Client: What is the target, and where is the site?

Consultant: It is a DM2 domain-containing protein, possibly just one domain of it. The site spans helices and neighbouring loop and strand segments, mixing hydrophobic, polar and positively charged side chains.

Client: The target sequence is: MHAPVQPSPELGAVVGNDRLPRSEVISKVWAYIKSNDLQNPENKREILADENLKKVFGKDKVTMFEMNKYISAHVKA

The starting binder, a nanobody, is: QVQLQESGGGLVQAGGSLRLSCAVSGISFSDSVFYWYRQAPGKQRELVAIILNDEFIYYADSAKGRFTISRDNTKNTVYLQMDNLKPEDTAVYYCNAEDEHGDYWGQGTQVTVSS

Predicted complex (target, then binder):
Amino acid sequence: MHAPVQPSPELGAVVGNDRLPRSEVISKVWAYIKSNDLQNPENKREILADENLKKVFGKDKVTMFEMNKYISAHVKA
Amino acid sequence: QVQLQESGGGLVQAGGSLRLSCAVSGISFSDSVFYWYRQAPGKQRELVAIILNDEFIYYADSAKGRFTISRDNTKNTVYLQMDNLKPEDTAVYYCNAEDEHGDYWGQGTQVTVSS
């Protein structure tokens, strides 16, 4: 079941403030990462956070799993 | 106990295709990130593809346009479809998973592409 979730204000700067299915939140974050070229060129499984993503992750560099974990912490059913 | 079991490797002629499978148990499949890596003799292991979900997929330049990563959540299985294979694709291919508790590797499956 893909019930909609509410992004936090911090995540909302990346994905908007509307309730969305969690899969759509993840898809929007990935689109943001690609359009801003935020994958670490030295290690493509890592994301180099920009100023917006730092507010979600709480740090400058995360793995793909850590990113998924922090996104999950920034949504509310 | 976490297990990643690769299969589907083998010998194939250049231009041919193979589909690799990685059967996963012992972790939450839906919450994990999956990777395919490969390592040719005498070379460093290199990333081939990443899948988080159907919309979050990355391919290395060597794989773009020829390889397709996918996952089947009902079978807890990750796939790598490899088309138009070349001798330089010869390597041991490894499935890799990342979850909350760790980073897990399969034992690998040999792919050999003859000219």
């Amino acid at each position: 079941m893909h019930a909609p979730v509410q992004p936090s204000p911090e995540l909302g700067a990346v994905v908007g403030n509307d309730r969305l299915p969690r899969s759509e939140v993840i898809s929007k974050v990935w689109a943001y990462i690609k359009s801003n070229d935020l994958q670490n060129p030295e290690n493509k499984r890592e994301i180099l956070a920009d100023e917006n993503l730092k507010k979600v992750f709480g740090k400058d560099k995360v793995t793909m799993f850590e990113m998924n974990k922090y996104i999950s912490a920034h949504v509310k059913a | 106990q976490v297990q990643l079991q690769e299969s589907g490797g083998g010998l194939v002629q250049a231009g041919g295709s193979l589909r690799l499978s990685c059967a996963v148990s012992g972790i939450s499949f839906s919450d994990s990130v999956f990777y395919w890596y490969r390592q040719a003799p005498g070379k460093q292991r290199e990333l081939v593809a990443i899948i988080l979900n159907d919309e979050f997929i990355y391919y290395a330049d060597s794989a773009k346009g020829r390889f397709t990563i996918s996952r089947d959540n009902t079978k807890n299985t990750v796939y790598l479809q490899m088309d138009n294979l070349k001798p330089e694709d010869t390597a041991v291919y490894y499935c890799n998973a990342e979850d909350e508790h760790g980073d897990y590797w399969g034992q690998g499956t040999q792919v050999t592409v003859s000219s």

How should I read the results?

Consultant: Every structure, and every gain, loss or lack of change, is a computational estimate rather than a measurement. Numbering is sequential along each chain, not an antibody scheme. Each round mutates the incumbent, the best design so far, and is compared with it.

Client: Round 1 is I50->E in CDR2, where the isoleucine rests against target R45 and M64. What happens?

Consultant: Predicted binding is far weaker, and no reliable pose emerges. Glutamate could in principle pair with the arginine, but burying a charge beside the methionine probably costs too much.

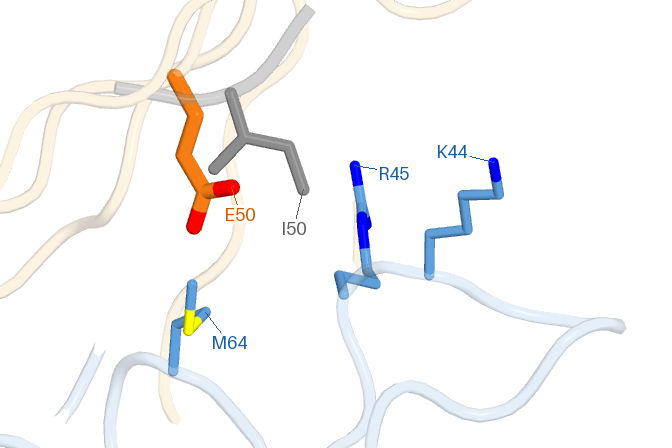
I50->E, with the old side chain in gray, the new one in orange, and target K44, R45 and M64 in blue. Dashes in these pictures mark polar contacts in a single prediction; the text counts only contacts that most of the models share.

Client: Round 2 is V33->P in CDR1. The valine touches target M64 and F65.

Consultant: This is predicted to be beneficial and becomes the incumbent. Proline keeps those contacts, and binder F56 now reaches target I33. The ring may stiffen the loop in a suitable shape while preserving a nonpolar surface.

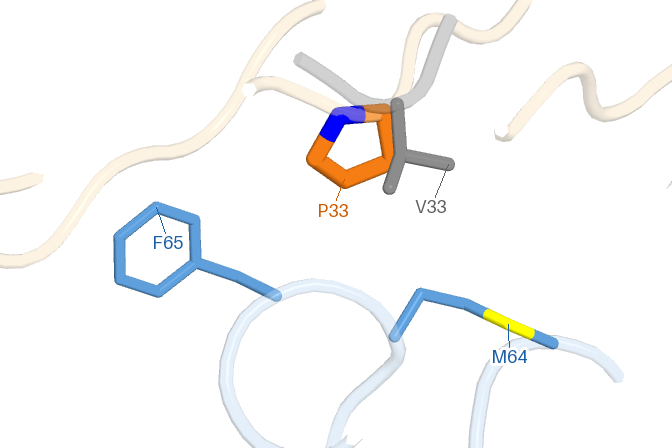
V33->P beside target M64 and F65.

Client: What about round 3, I50->P + F56->D? Binder I50 lies against target R45, and F56, also in CDR2, sits among target I26, W30, I33, M64 and M67.

Consultant: The predicted loss is large, with no trustworthy pose. Aspartate likely suits that hydrophobic patch poorly, and proline may distort the backbone, but their effects cannot be separated.

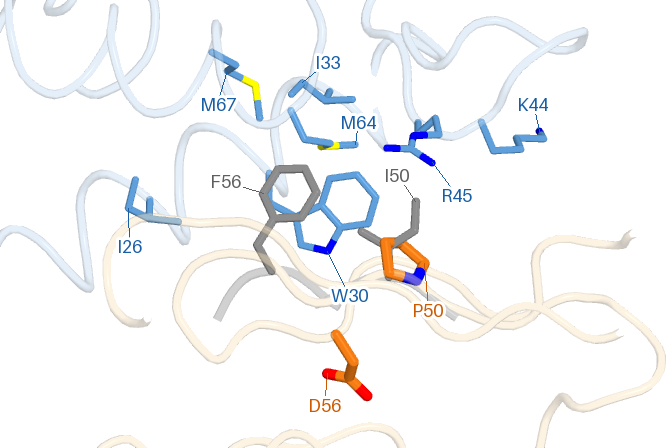
I50->P + F56->D overlaid on the earlier pose, near target W30, R45 and M64.

Client: Round 4 is F56->Y + D103->Y. Binder F56 occupies that patch, while D103 in CDR3 forms a salt bridge with target R45.

Consultant: The pair is predicted to weaken binding. Y56 retains only target I26 and W30, Y103 merely leans on target R45, and binder E98 loses its salt bridge to that arginine too. Reduced packing and charge pairing plausibly outweigh new contacts elsewhere.

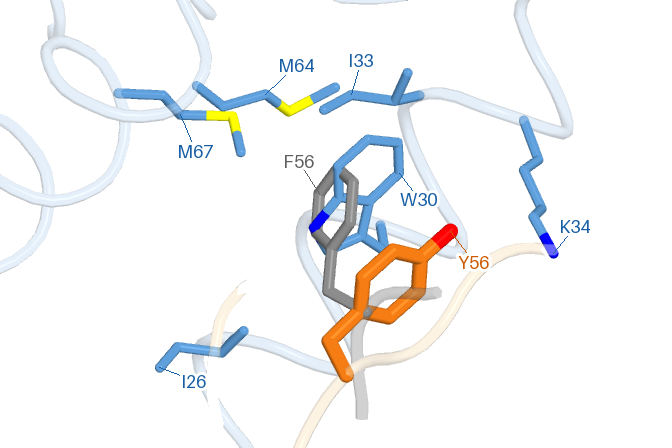
F56->Y among target I26, W30, I33, M64 and M67.

Client: Round 5 combines F56->V + E98->H. Besides the ring in the patch, this replaces a CDR3 glutamate that pairs with target R45 and touches F65.

Consultant: It is predicted to be strongly deleterious, and the binder cannot be placed confidently. Valine may underfill the patch, and histidine lacks the negative charge; either could be responsible.

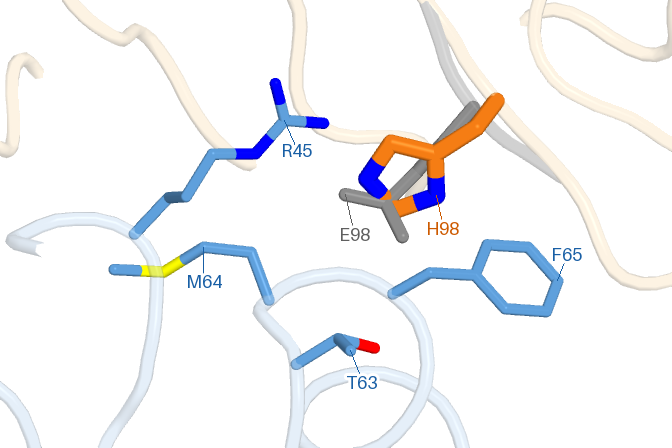
E98->H overlaid on the earlier pose, near target R45, T63, M64 and F65.

Client: In round 6, D99->R reverses a CDR3 charge that only grazes target F65. Does that matter?

Consultant: It brings a predicted gain and is carried forward. The arginine also just brushes target F65, but neighbouring binder E100 gains a salt bridge with target K69. The benefit may therefore be indirect, through how the loop sits.

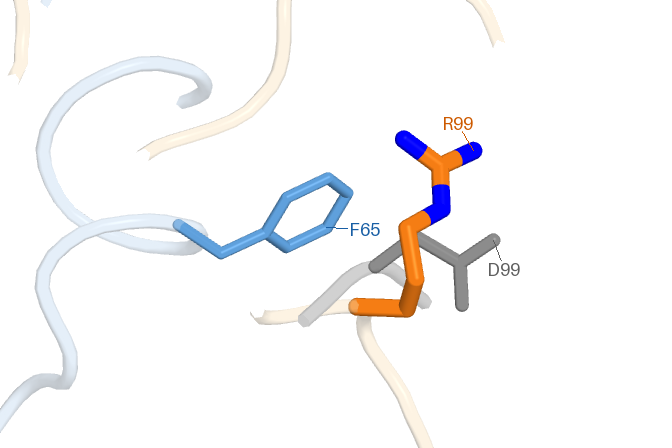
D99->R beside target F65.

Client: Round 7 is Y35->Q in CDR1. The tyrosine lies against target R45 and M64 and hydrogen-bonds to the arginine.

Consultant: Predicted binding is much weaker. Glutamine hardly reaches target M64, the pose shifts, and binder Y37 and I50 lose their contacts with target R45. Although CDR2 finds new contacts, the ring seems to help seat the binder around that arginine.

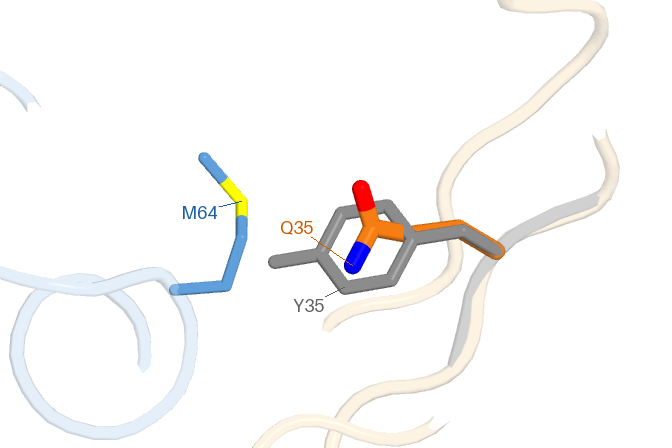
Y35->Q near target M64, with the old binder overlaid on the new pose.

Client: Round 8 changes the residue in the hydrophobic patch alone: F56->M. How does it fare?

Consultant: A large predicted loss follows, without a dependable pose. Methionine is nonpolar too, so the patch probably favors the flat, rigid shape of phenylalanine.

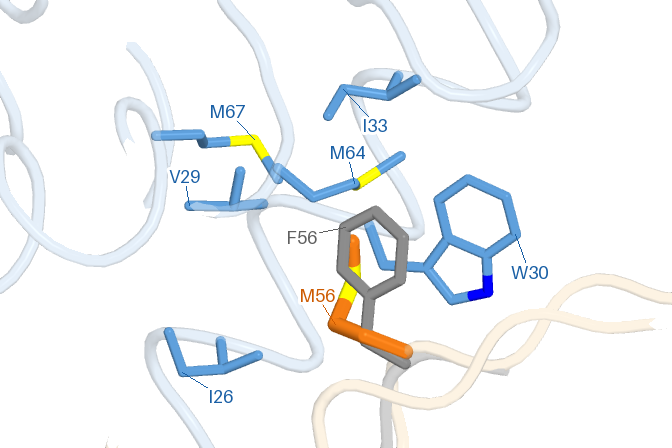
F56->M overlaid on the earlier pose, among target I26, W30, I33, M64 and M67.

Client: Round 9 is N53->D + E55->V in CDR2. The asparagine skims target I26, and the glutamate rests on target S23 and S27.

Consultant: Together they are predicted to strengthen binding, and both join the incumbent. D53 forms a salt bridge with target R22. V55 keeps the serine contacts and adds target I26, which binder F56 gives up. Charge pairing and nonpolar packing could each help, so neither gets sole credit.

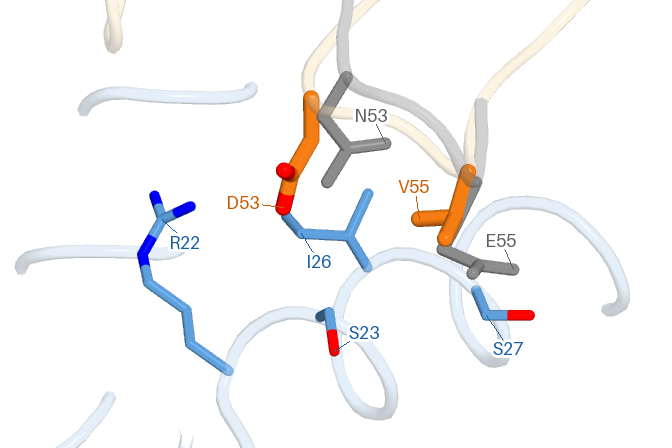
N53->D + E55->V beside target R22, S23, I26 and S27.

Client: And round 10, F56->R? The phenylalanine now contacts target W30, I33, M64 and M67.

Consultant: That is predicted to weaken binding greatly, and no convincing pose is found. A charged group is presumably hard to accommodate among those nonpolar side chains.

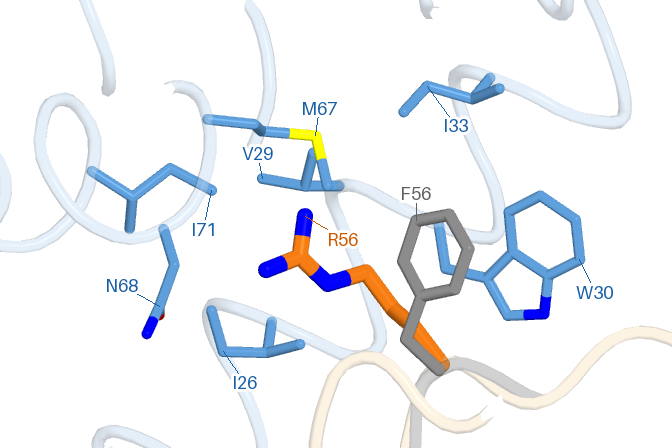
F56->R overlaid on the earlier pose, near target I26, W30, I33 and M67.

Client: Round 11 is Y58->I. This CDR2 tyrosine spans target W30, Q39 and K44.

Consultant: The mutation is predicted to be highly deleterious. Isoleucine keeps only target W30, and contacts elsewhere fall away, including binder I50 with target M64. It appears too short to bridge from the target helix to the adjoining loop.

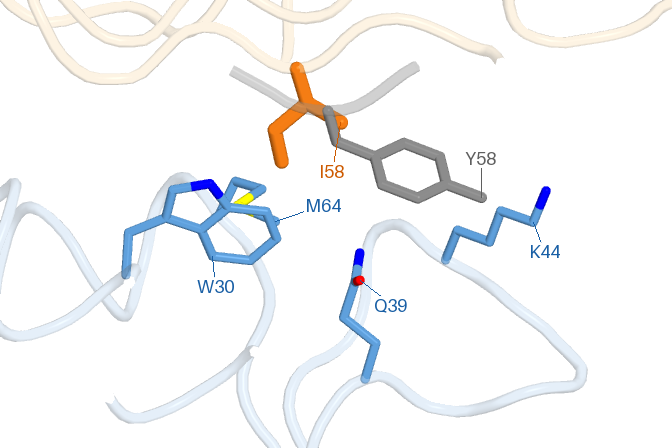
Y58->I near target W30, Q39, K44 and M64.

Client: Round 12, Y35->F, removes the hydroxyl from the ring lying on target R45 and M64. What follows?

Consultant: Predicted binding is weaker. The ring keeps its partners, but binder F56 loses target W30, M64 and M67. The incumbent's Y35 shows no hydrogen bond to the target, so the hydroxyl may help indirectly. The loss is milder than with glutamine, suggesting that the ring itself contributes.

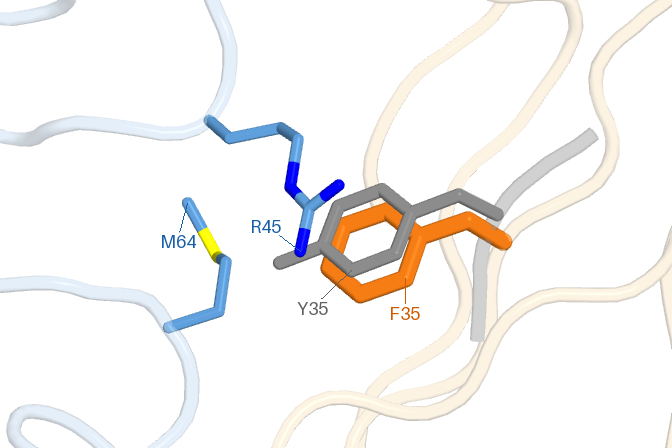
Y35->F beside target R45 and M64.

Client: Round 13 is N96->Q in CDR3, where the asparagine hydrogen-bonds to target R45.

Consultant: The result is a predicted loss. Glutamine still bonds to the arginine, so the contacts do not explain it.

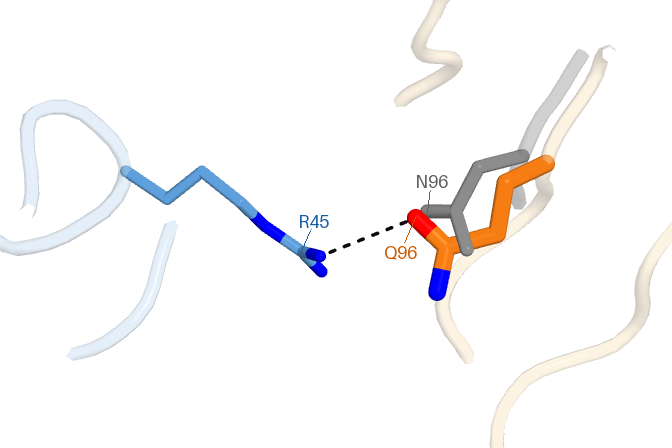
N96->Q beside target R45.

Client: Round 14 is V55->R + F56->I. The valine covers target S23, I26 and S27, and the phenylalanine fills the patch by target W30.

Consultant: Predicted binding is far weaker, and the placement is unreliable. Losing the ring fits the earlier pattern, though a bulky charge at binder position 55 may also hurt.

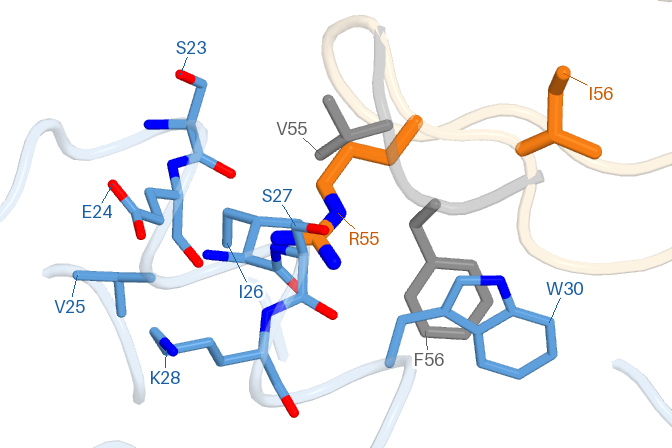
V55->R + F56->I overlaid on the earlier pose, near target S23, I26, S27 and W30.

Client: Round 15 mutates that same valine on its own, V55->D. What is the effect?

Consultant: It is predicted to be deleterious. Aspartate makes only glancing contact with target S23, S27 and W30, and leaves I26. This stretch of helix seems to prefer a nonpolar partner.

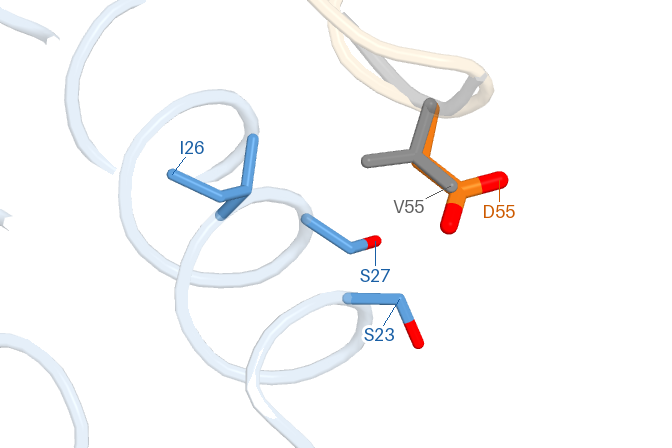
V55->D beside target S23, I26 and S27.

Client: Round 16 is L52->N in CDR2. The leucine sits against target N68.

Consultant: The predicted loss is large. Asparagine gains a hydrogen bond to target N68, while binder I50 loses target M64. A bond that water could also supply probably does not repay the lost nonpolar packing.

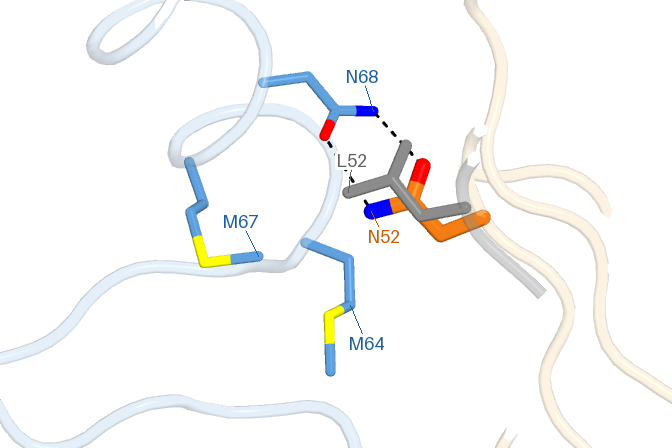
L52->N near target M64, M67 and N68.

Client: Which design is best overall?

Consultant: The incumbent from round 9, carrying V33->P + N53->D + E55->V + D99->R. Its predicted binding is far stronger than the starting design's, and its interface is modelled with confidence. Its sequence is: QVQLQESGGGLVQAGGSLRLSCAVSGISFSDSPFYWYRQAPGKQRELVAIILDDVFIYYADSAKGRFTISRDNTKNTVYLQMDNLKPEDTAVYYCNAEREHGDYWGQGTQVTVSS

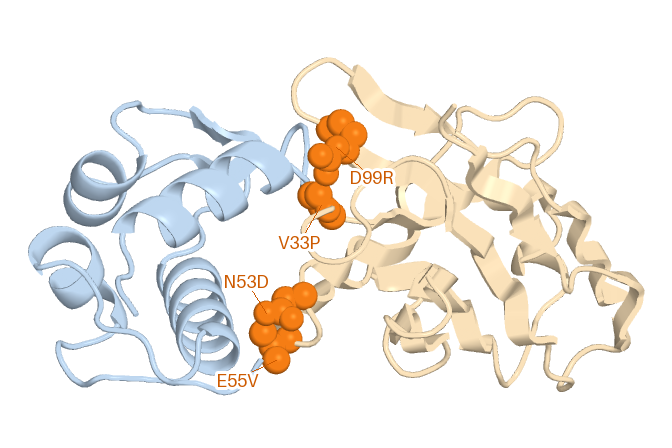
The final complex, with the target in pale blue, the binder in pale orange and the mutated side chains as orange spheres.

Client: So what does this target want from a binder?

Consultant: The predictions favor a hydrophobic core with polar partners around it. Binder F56 fills the patch formed by target W30, I33, M64 and M67, and tyrosines at binder positions 35 and 58 link that patch to the target's loop. Nonpolar binder residues P33, I50, L52 and V55 supply the surrounding packing.

Target R45 is met by hydrogen bonds from binder Y37 and N96 and salt bridges from binder E98 and D103. Further out, acidic binder D53 and E100 pair with target R22 and K69 respectively, the latter pairing appearing once binder position 99 is arginine.

The predictions argue against charges at binder positions 50, 55 and 56, against trading L52's packing for a hydrogen bond, and against removing the aromatic rings. Even conservative swaps such as Y35->F and N96->Q are disfavored, so exact shape appears to matter alongside chemical class.